# Side-chain changes in a minibinder against a fatty-acid binding protein

The target is a cytosolic fatty-acid binding protein domain from Amniota, and the binder is a helical minibinder of 94 residues.

Target sequence: MPVDFTGYWKMLANENFEEYLRALDVNVALRKIANLLKPDKEIVQDGDHMIIRTLSTFRNYIMDFQVGKEFEEDLTGIDDRKCMTTVSWDGDKLQCVQKGEKEGRGWTQWIEGDELHLEMRVEGVVCKQVFKKVH

Starting design: SSKEFQDLIDFIERNEGNPNRRSVEELERRFERDSGLDEFELLKRIDPEKFEAYRALIELMKENADDPAILRIAFSVHKEVLRQAAREVAAARQ

Structure prediction before any mutation:
């Protein structure tokens, strides 16, 4: 049975997010504001097609992609960069590589029970987020 | 009627072009006056995280009252939080 990320997920933890944003050159005010806002995640998974919506009171960020297929990711509203992004399976985890100006940019996402775990990385900085499934 | 939220939104709109310490202090006074009234009390019950985000934004503005660029961004975000709060409270009352 393949891992199914489908669901609505509410943030429980957000570790080191300001430093992650600082590594992306996000200004101090936006970093502090972003760190106050606890986004939800809404994920729809249909085979290898995924839509991941990061939903907050300030901004929404939406990824819509096919696993294994490189696409141009527009990070407007995050750090306003574009990346050539590929998401692939590594066992029961999603692995994402965001190729562009910043080195080592990517993330890993997996499920532990009813928790969604997300590790975001850029230039040696790691941000860890945890979400709880609501439905 | 979301008069409480609209009063704050109107204040922000008048001041967002050139916010300063005095406009932050006045925004805080308006918030403290309004936070115990019906619409904010309902917001606290239905979406306590949005209420706390609002409060935290005021504290951020106070901490950065000498930086107009930060204040302009914070005022803009604050306005959007208030608009969303007003819609949420209106929906809850139906």

The site is largely hydrophobic, combining the target's helical residues Ala29, Leu30, Lys32, Ile33 and Leu36 with its loop residues Thr57 and Phe58. From binder helix 4, Lys50 rests on target Thr57, Ala56 on Leu36, Leu57 on Ile33, and Leu60 on Lys32 and Ile33. From binder helix 5, Ile70 meets target Ala29, Ile73 meets Leu30, and Val77 meets Ile33 and Phe58. Binder Gln84 lies against target Thr57 and hydrogen-bonds to its backbone.

All structures and binding outcomes here are computed, not measured in the laboratory. Each variant is made by changing binder residues in the best design so far.

## 1. Positions 73, 77 and 84

With Ile73→Thr, Val77→Lys and Gln84→Ser, the binder is predicted to be looser than the starting design, which is retained. No reliable binding pose emerges. Threonine offers target Leu30 less hydrophobic surface, lysine brings a charge to target Ile33 and Phe58, and serine may be too short to reach the target backbone. Any of these helix 5 changes could be responsible.

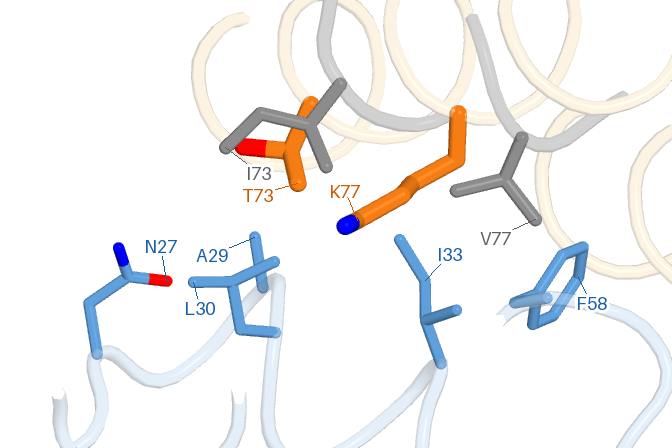
Val77→Lys and Ile73→Thr near target Leu30, Ile33 and Phe58, with old side chains in gray, new ones in orange and target residues in blue. Here and below, any dashes link polar atoms that lie close in one sampled model; the text follows the consensus of the predictions, so the two can differ.

## 2. Positions 76 and 80

For Ser76→Glu and Glu80→Gly, the modelled interface is better than that of the starting design, and both helix 5 changes are kept. Ser76 has no consistent partner, whereas the longer, negatively charged Glu76 lies against target Phe58 and forms a salt bridge with target Arg59. Position 80 only grazes target Thr57 before and after. The new contacts suggest a role for Glu76, although removing the side chain at 80 may also help.

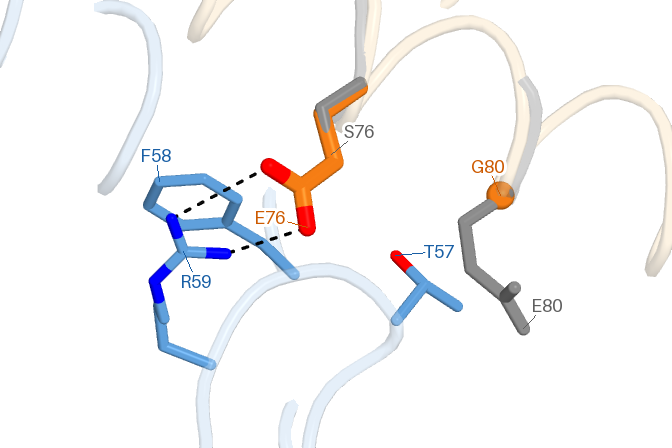
Ser76→Glu and Glu80→Gly near target Thr57, Phe58 and Arg59, with the old binder overlaid on the new pose.

## 3. Positions 58 and 81

The binder with Ile58→Val and Val81→Phe is expected to outbind the best design so far, and both changes carry forward. Binder position 58, in helix 4, makes no lasting target contact in either form. In helix 5, Val81 only brushes target Thr57, while Phe81 packs against target Leu36 and Leu37. An aromatic ring suits these nonpolar side chains and plausibly extends the hydrophobic interface, though its effect is not isolated here.

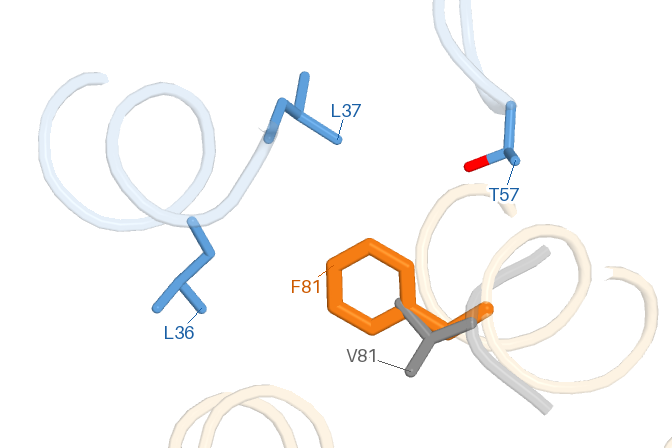
Val81→Phe beside target Leu36, Leu37 and Thr57.

## 4. Positions 77 and 80

With Val77→Trp and Gly80→Tyr, the predicted interaction suffers greatly, and the variant is dropped. It cannot be placed on the target with confidence. Val77 already fits against target Ile33 and Phe58, and Gly80 sits close to target Thr57, so two large rings may leave helix 5 too little room to approach.

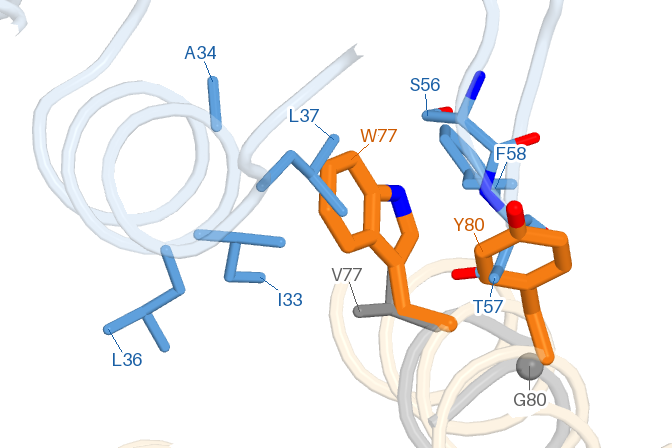
Val77→Trp and Gly80→Tyr overlaid on the earlier design's pose, near target Ile33, Leu36, Thr57 and Phe58.

## 5. Position 53

Ala53→Val is predicted to make the binder stick much less tightly, so alanine stays. Either residue at this helix 4 position touches target Leu36 only lightly, but binder Phe81 loses its contact with that leucine in the variant. The branched valine may crowd the local packing or shift the helix.

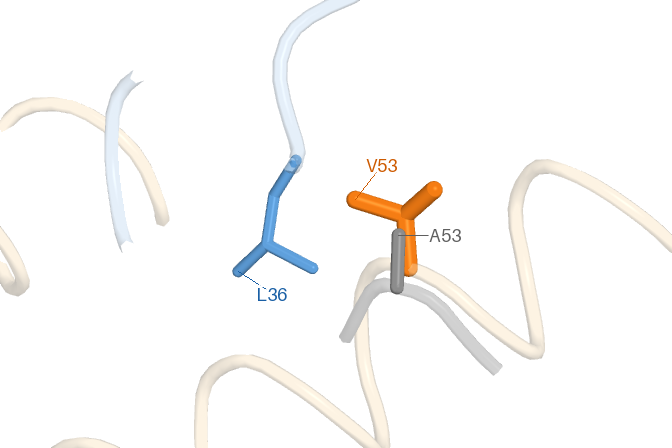
Ala53→Val beside target Leu36.

## 6. Position 78

The computed effect of His78→Gln on binding is favorable, and the change is kept. Neither residue at this helix 5 position engages the target consistently, so the contacts do not explain the gain. An indirect effect through the binder's own structure is possible.

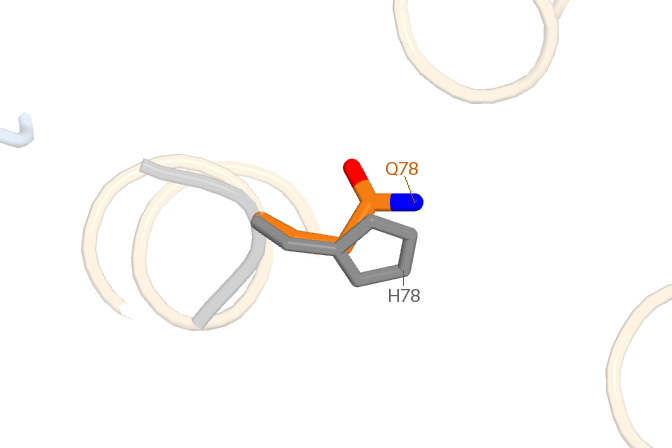
His78→Gln, with no target residue near enough to be drawn.

## 7. Positions 41, 73 and 74

With Glu41→Arg, Ile73→Gln and Ala74→Val, the binder is modelled as far looser than the best design so far and is set aside. By this stage Ile73 contacts target Leu30, Ile33 and Phe58, of which the polar Gln73 retains only Leu30. Binder Ile70 also loses target Leu30, and the Glu76 salt bridge disappears. Position 41, in helix 3, has no regular partner, and position 74 still skims target Ile33. Lost hydrophobic packing at 73 is a plausible cause, but the other changes may contribute.

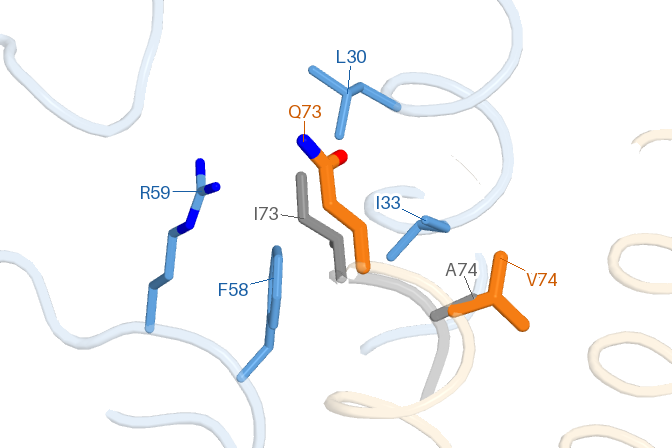
Ile73→Gln and Ala74→Val near target Leu30, Ile33, Phe58 and Arg59.

## 8. Positions 37, 76 and 81

For Leu37→Lys, Glu76→Ser and Phe81→Val, the predicted interface is worse than that of the best design so far, and none is kept. Ser76 still touches target Phe58 but cannot form the salt bridge with Arg59. Val81 trades target Leu36 and Leu37 for a glancing contact with Thr57. The binder's own residue 37, in a loop, remains outside the interface. The result fits variants 2 and 3 without separating the two reversions.

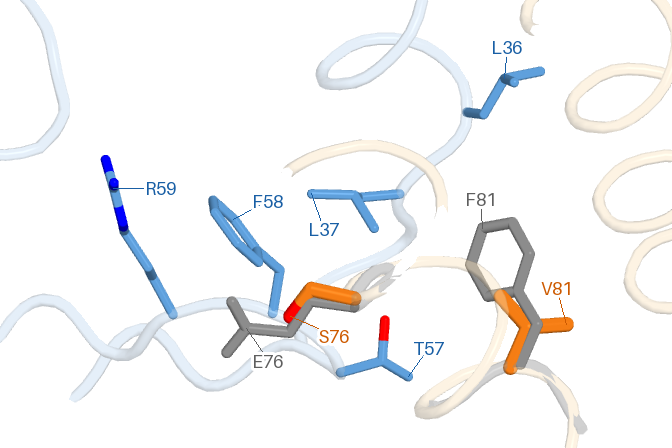
Glu76→Ser and Phe81→Val near target Leu36, Leu37, Thr57, Phe58 and Arg59.

## 9. Positions 70 and 73

The binder with Ile70→Thr and Ile73→Trp is expected to underperform the best design so far by a wide margin, so both isoleucines remain. Thr70 holds target Ala29 but loses Leu30. Trp73 keeps target Leu30 and Phe58 and reaches Arg59, but gives up Ile33. Reaching a new residue apparently does not make up for poorer coverage of the target's hydrophobic helix.

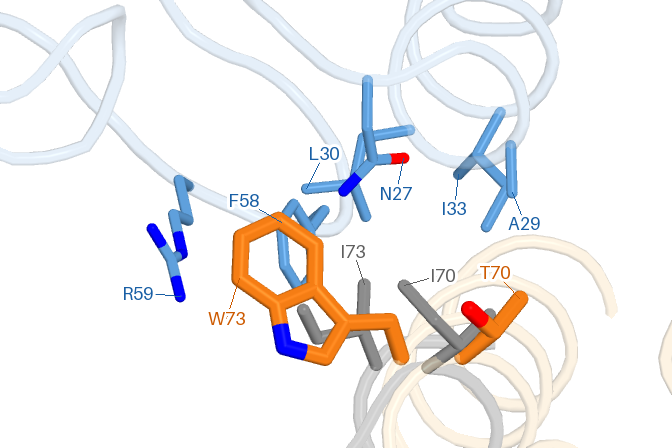
Ile73→Trp and Ile70→Thr near target Ala29, Leu30, Ile33, Phe58 and Arg59.

## 10. Positions 57, 76 and 80

With Leu57→Trp, Glu76→Thr and Gly80→Leu, the modelled interaction suffers severely, and the variant is discarded. There is no dependable pose to interpret. Tryptophan may be too large where Leu57 now meets target Leu36, threonine removes the charge that pairs with target Arg59, and leucine adds bulk beside target Thr57.

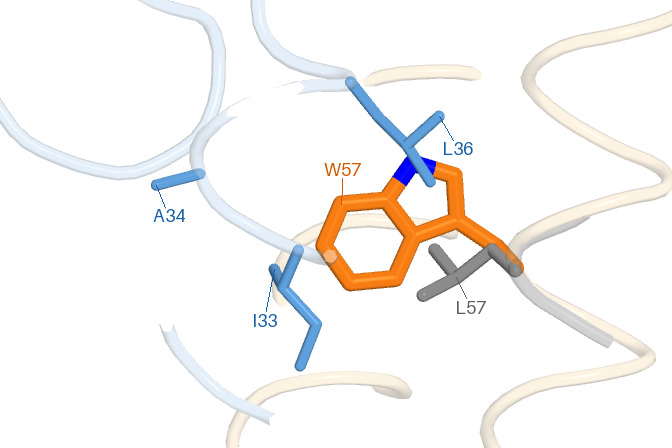
Leu57→Trp overlaid on the earlier design's pose, near target Ile33, Ala34 and Leu36.

## 11. Positions 58, 80 and 81

Together, Val58→Ile, Gly80→Glu and Phe81→Leu are predicted to make the binder hold the target far less tightly, and they are not adopted. Glu80 gains packing against target Thr57, while binder residue 58 still has no stable partner. Leu81 loses target Leu36 and Leu37 and only brushes Thr57, which suggests that position 81 needs the ring's reach and shape as well as hydrophobicity.

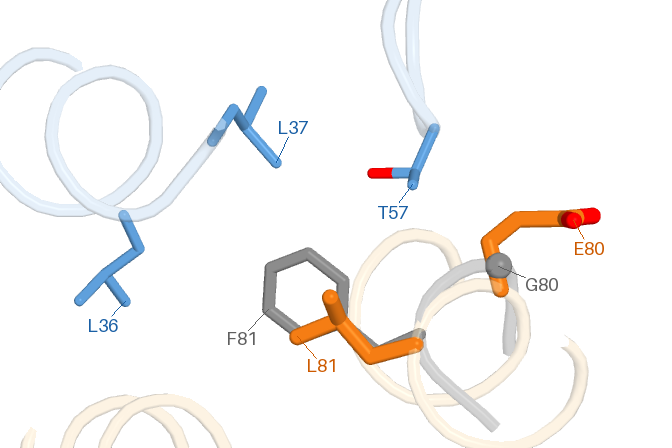
Phe81→Leu and Gly80→Glu beside target Leu36, Leu37 and Thr57.

## 12. Positions 73, 81 and 84

The computed effect of Ile73→Leu, Phe81→Tyr and Gln84→Ser is strongly detrimental, and the best design so far stands. Leu73 retains only target Ile33, and binder Ile70 loses target Leu30. Tyr81 moves from target Leu36 and Leu37 to Thr57, which Gln84 packs against but the shorter Ser84 scarcely reaches. Contacts change along helix 5, so no single change can be blamed.

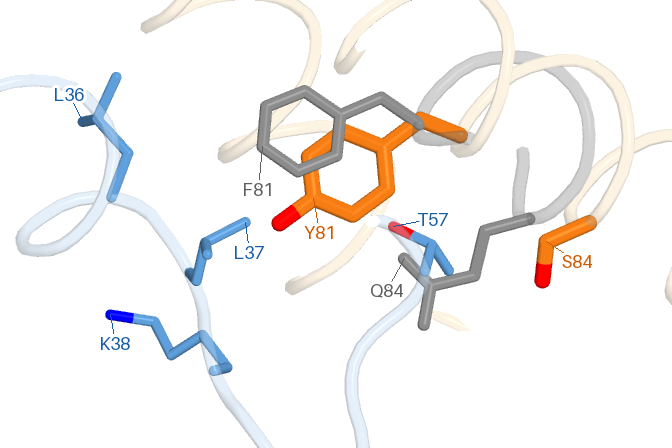
Phe81→Tyr and Gln84→Ser near target Leu36, Leu37, Lys38 and Thr57.

## 13. Position 56

With Ala56→Lys, predicted binding is about on par with the best design so far, which keeps its alanine. Both residues pack from helix 4 against target Leu36. Lysine's hydrocarbon stem may supply that contact while its charged tip stays in solvent.

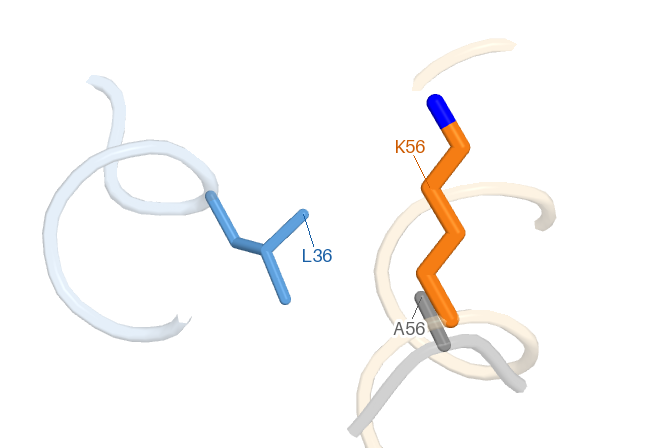
Ala56→Lys beside target Leu36.

## 14. Positions 49 and 73

For Glu49→Met and Ile73→Leu, the modelled interface is far worse than that of the best design so far, and neither is kept. Glu49, in helix 4, forms a salt bridge with target Lys38, which the neutral methionine hardly touches. Leu73 retains only target Phe58, and binder Ile70 again loses target Leu30. Both Leu73 variants thus cover less of the patch, hinting that isoleucine's branching matters, although the lost charge pair may also count here.

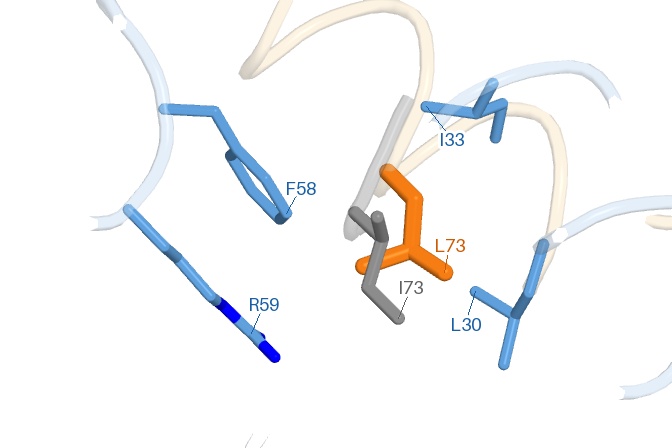
Ile73→Leu near target Leu30, Ile33, Phe58 and Arg59.

## 15. Positions 53, 57 and 60

The binder with Ala53→Phe, Leu57→Val and Leu60→Asp is expected to fall far short of the best design so far and is dropped. Its placement on the target is uncertain. Beside target Leu36, position 53 grows and position 57 shrinks. Aspartate might complement target Lys32, but it lacks the nonpolar surface that Leu60 lays across that lysine and Ile33. Together, these changes probably disrupt the binding face of helix 4.

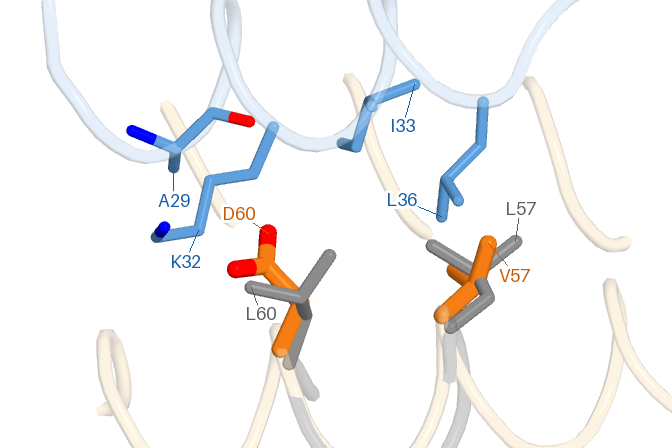
Leu60→Asp and Leu57→Val near target Ala29, Lys32, Ile33 and Leu36.

## 16. Positions 37, 54 and 93

With Leu37→Gly, Tyr54→Met and Arg93→Leu, the predicted interaction benefits, and all three carry forward. They lie in a binder loop, helix 4 and helix 5, respectively. None has a persistent target contact before or after, leaving the gain unexplained. In the resulting design, Glu76 still lies against target Phe58 but no longer shows its salt bridge.

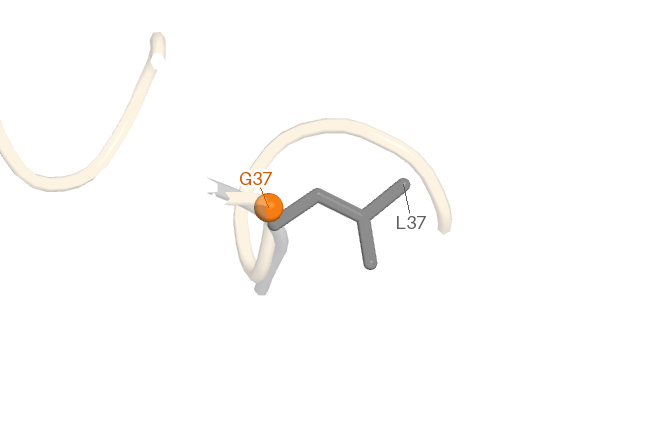
Binder Leu37→Gly, with no target residue close enough to appear.

## 17. Positions 57, 76 and 84

Leu57→Trp, Glu76→Trp and Gln84→Thr are predicted to make the binder stick far more weakly, and they are not retained. No convincing pose is found. The tryptophans may crowd target Leu36 and Phe58, and threonine has less reach toward target Thr57. Both Trp57 variants lack a clear pose, but neither tests that change alone.

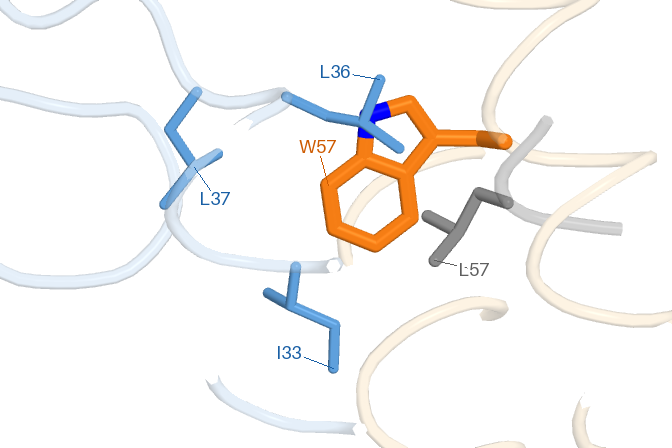
Leu57→Trp near target Ile33, Leu36 and Leu37.

## 18. Positions 57 and 60

The computed effect of Leu57→Lys and Leu60→Pro is highly unfavorable, so both leucines stay. The variant has no well-defined position on the target. Lysine introduces a charge where Leu57 meets target Leu36. Proline replaces the side chain that covers target Lys32 and Ile33 and, lacking a backbone amide hydrogen, may also distort helix 4.

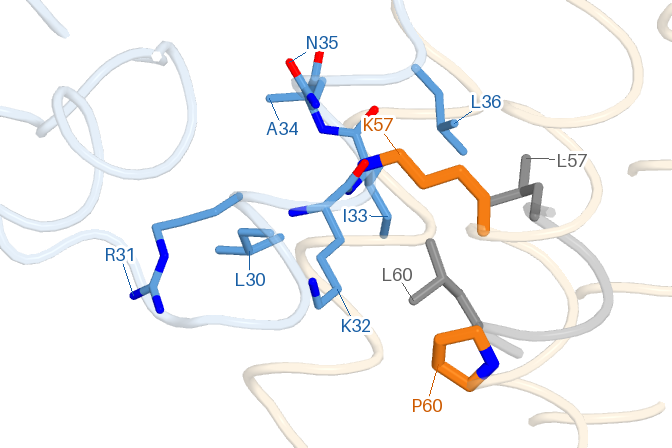
Leu60→Pro and Leu57→Lys overlaid on the earlier design's pose, near target Lys32, Ile33 and Leu36.

## 19. Position 81

With Phe81→Tyr, the binder is predicted to be looser than the best design so far, and phenylalanine is retained. Tyr81 hydrogen-bonds to the backbone of target Leu36 but no longer packs against Leu36 and Leu37, and binder Val77 loses target Ile33. Accommodating the added hydroxyl appears to cost more in hydrophobic packing than the hydrogen bond returns.

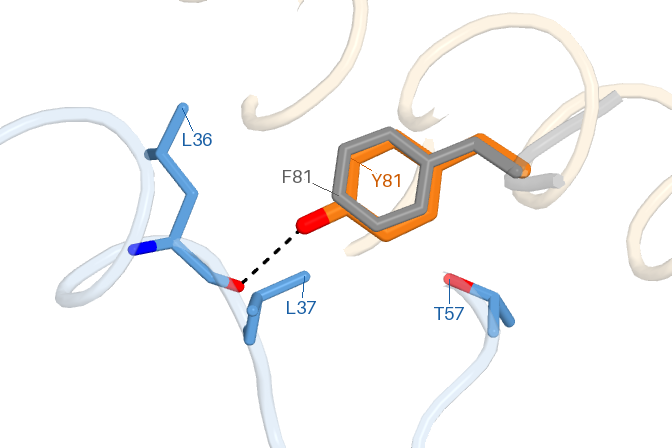
Phe81→Tyr beside target Leu36, Leu37 and Thr57.

## The final design and what the target favors

The best design overall is variant 16, which is predicted to bind far better than the starting design. It carries Leu37→Gly, Tyr54→Met, Ile58→Val, Ser76→Glu, His78→Gln, Glu80→Gly, Val81→Phe and Arg93→Leu.

Final design: SSKEFQDLIDFIERNEGNPNRRSVEELERRFERDSGGDEFELLKRIDPEKFEAMRALVELMKENADDPAILRIAFEVQKGFLRQAAREVAAALQ

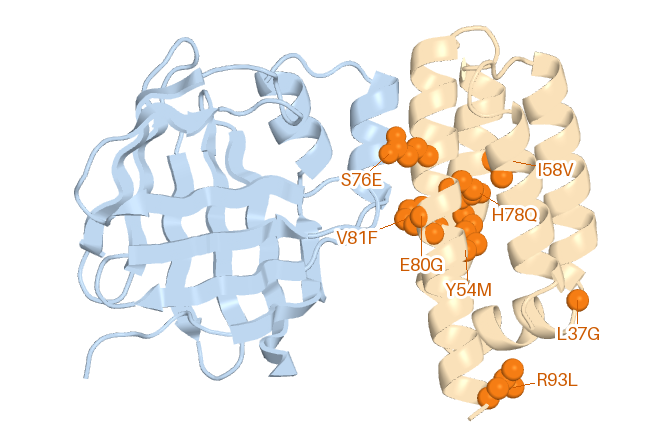
The final complex, with the target in pale blue, the binder in pale orange and side chains that differ from the start as orange spheres.

The predictions favor a closely fitted hydrophobic face on binder helices 4 and 5. On helix 5, Ile70, Ile73 and Val77 supply compact, branched side chains for target Ala29, Leu30, Ile33 and Phe58. Phe81 covers target Leu36 and Leu37 as valine, leucine and tyrosine do not. On helix 4, the models favor leucines at 57 and 60 against target Leu36, Lys32 and Ile33, and a small alanine at 53, while position 56 accepts alanine or lysine.

Around this core, the favored design places Glu49 opposite target Lys38, Glu76 against target Phe58 and Gln84 against target Thr57, with glycine at 80. Changes outside the contact surface, such as His78→Gln, can also improve predicted binding.

The predictions argue against polar or charged residues in the hydrophobic core, large rings at 57, 73, 77 or 80, and proline within helix 4, although this evidence comes from combined changes. The most direct warnings are Ala53→Val and Phe81→Tyr, where one small addition beside target Leu36 is enough to weaken predicted binding.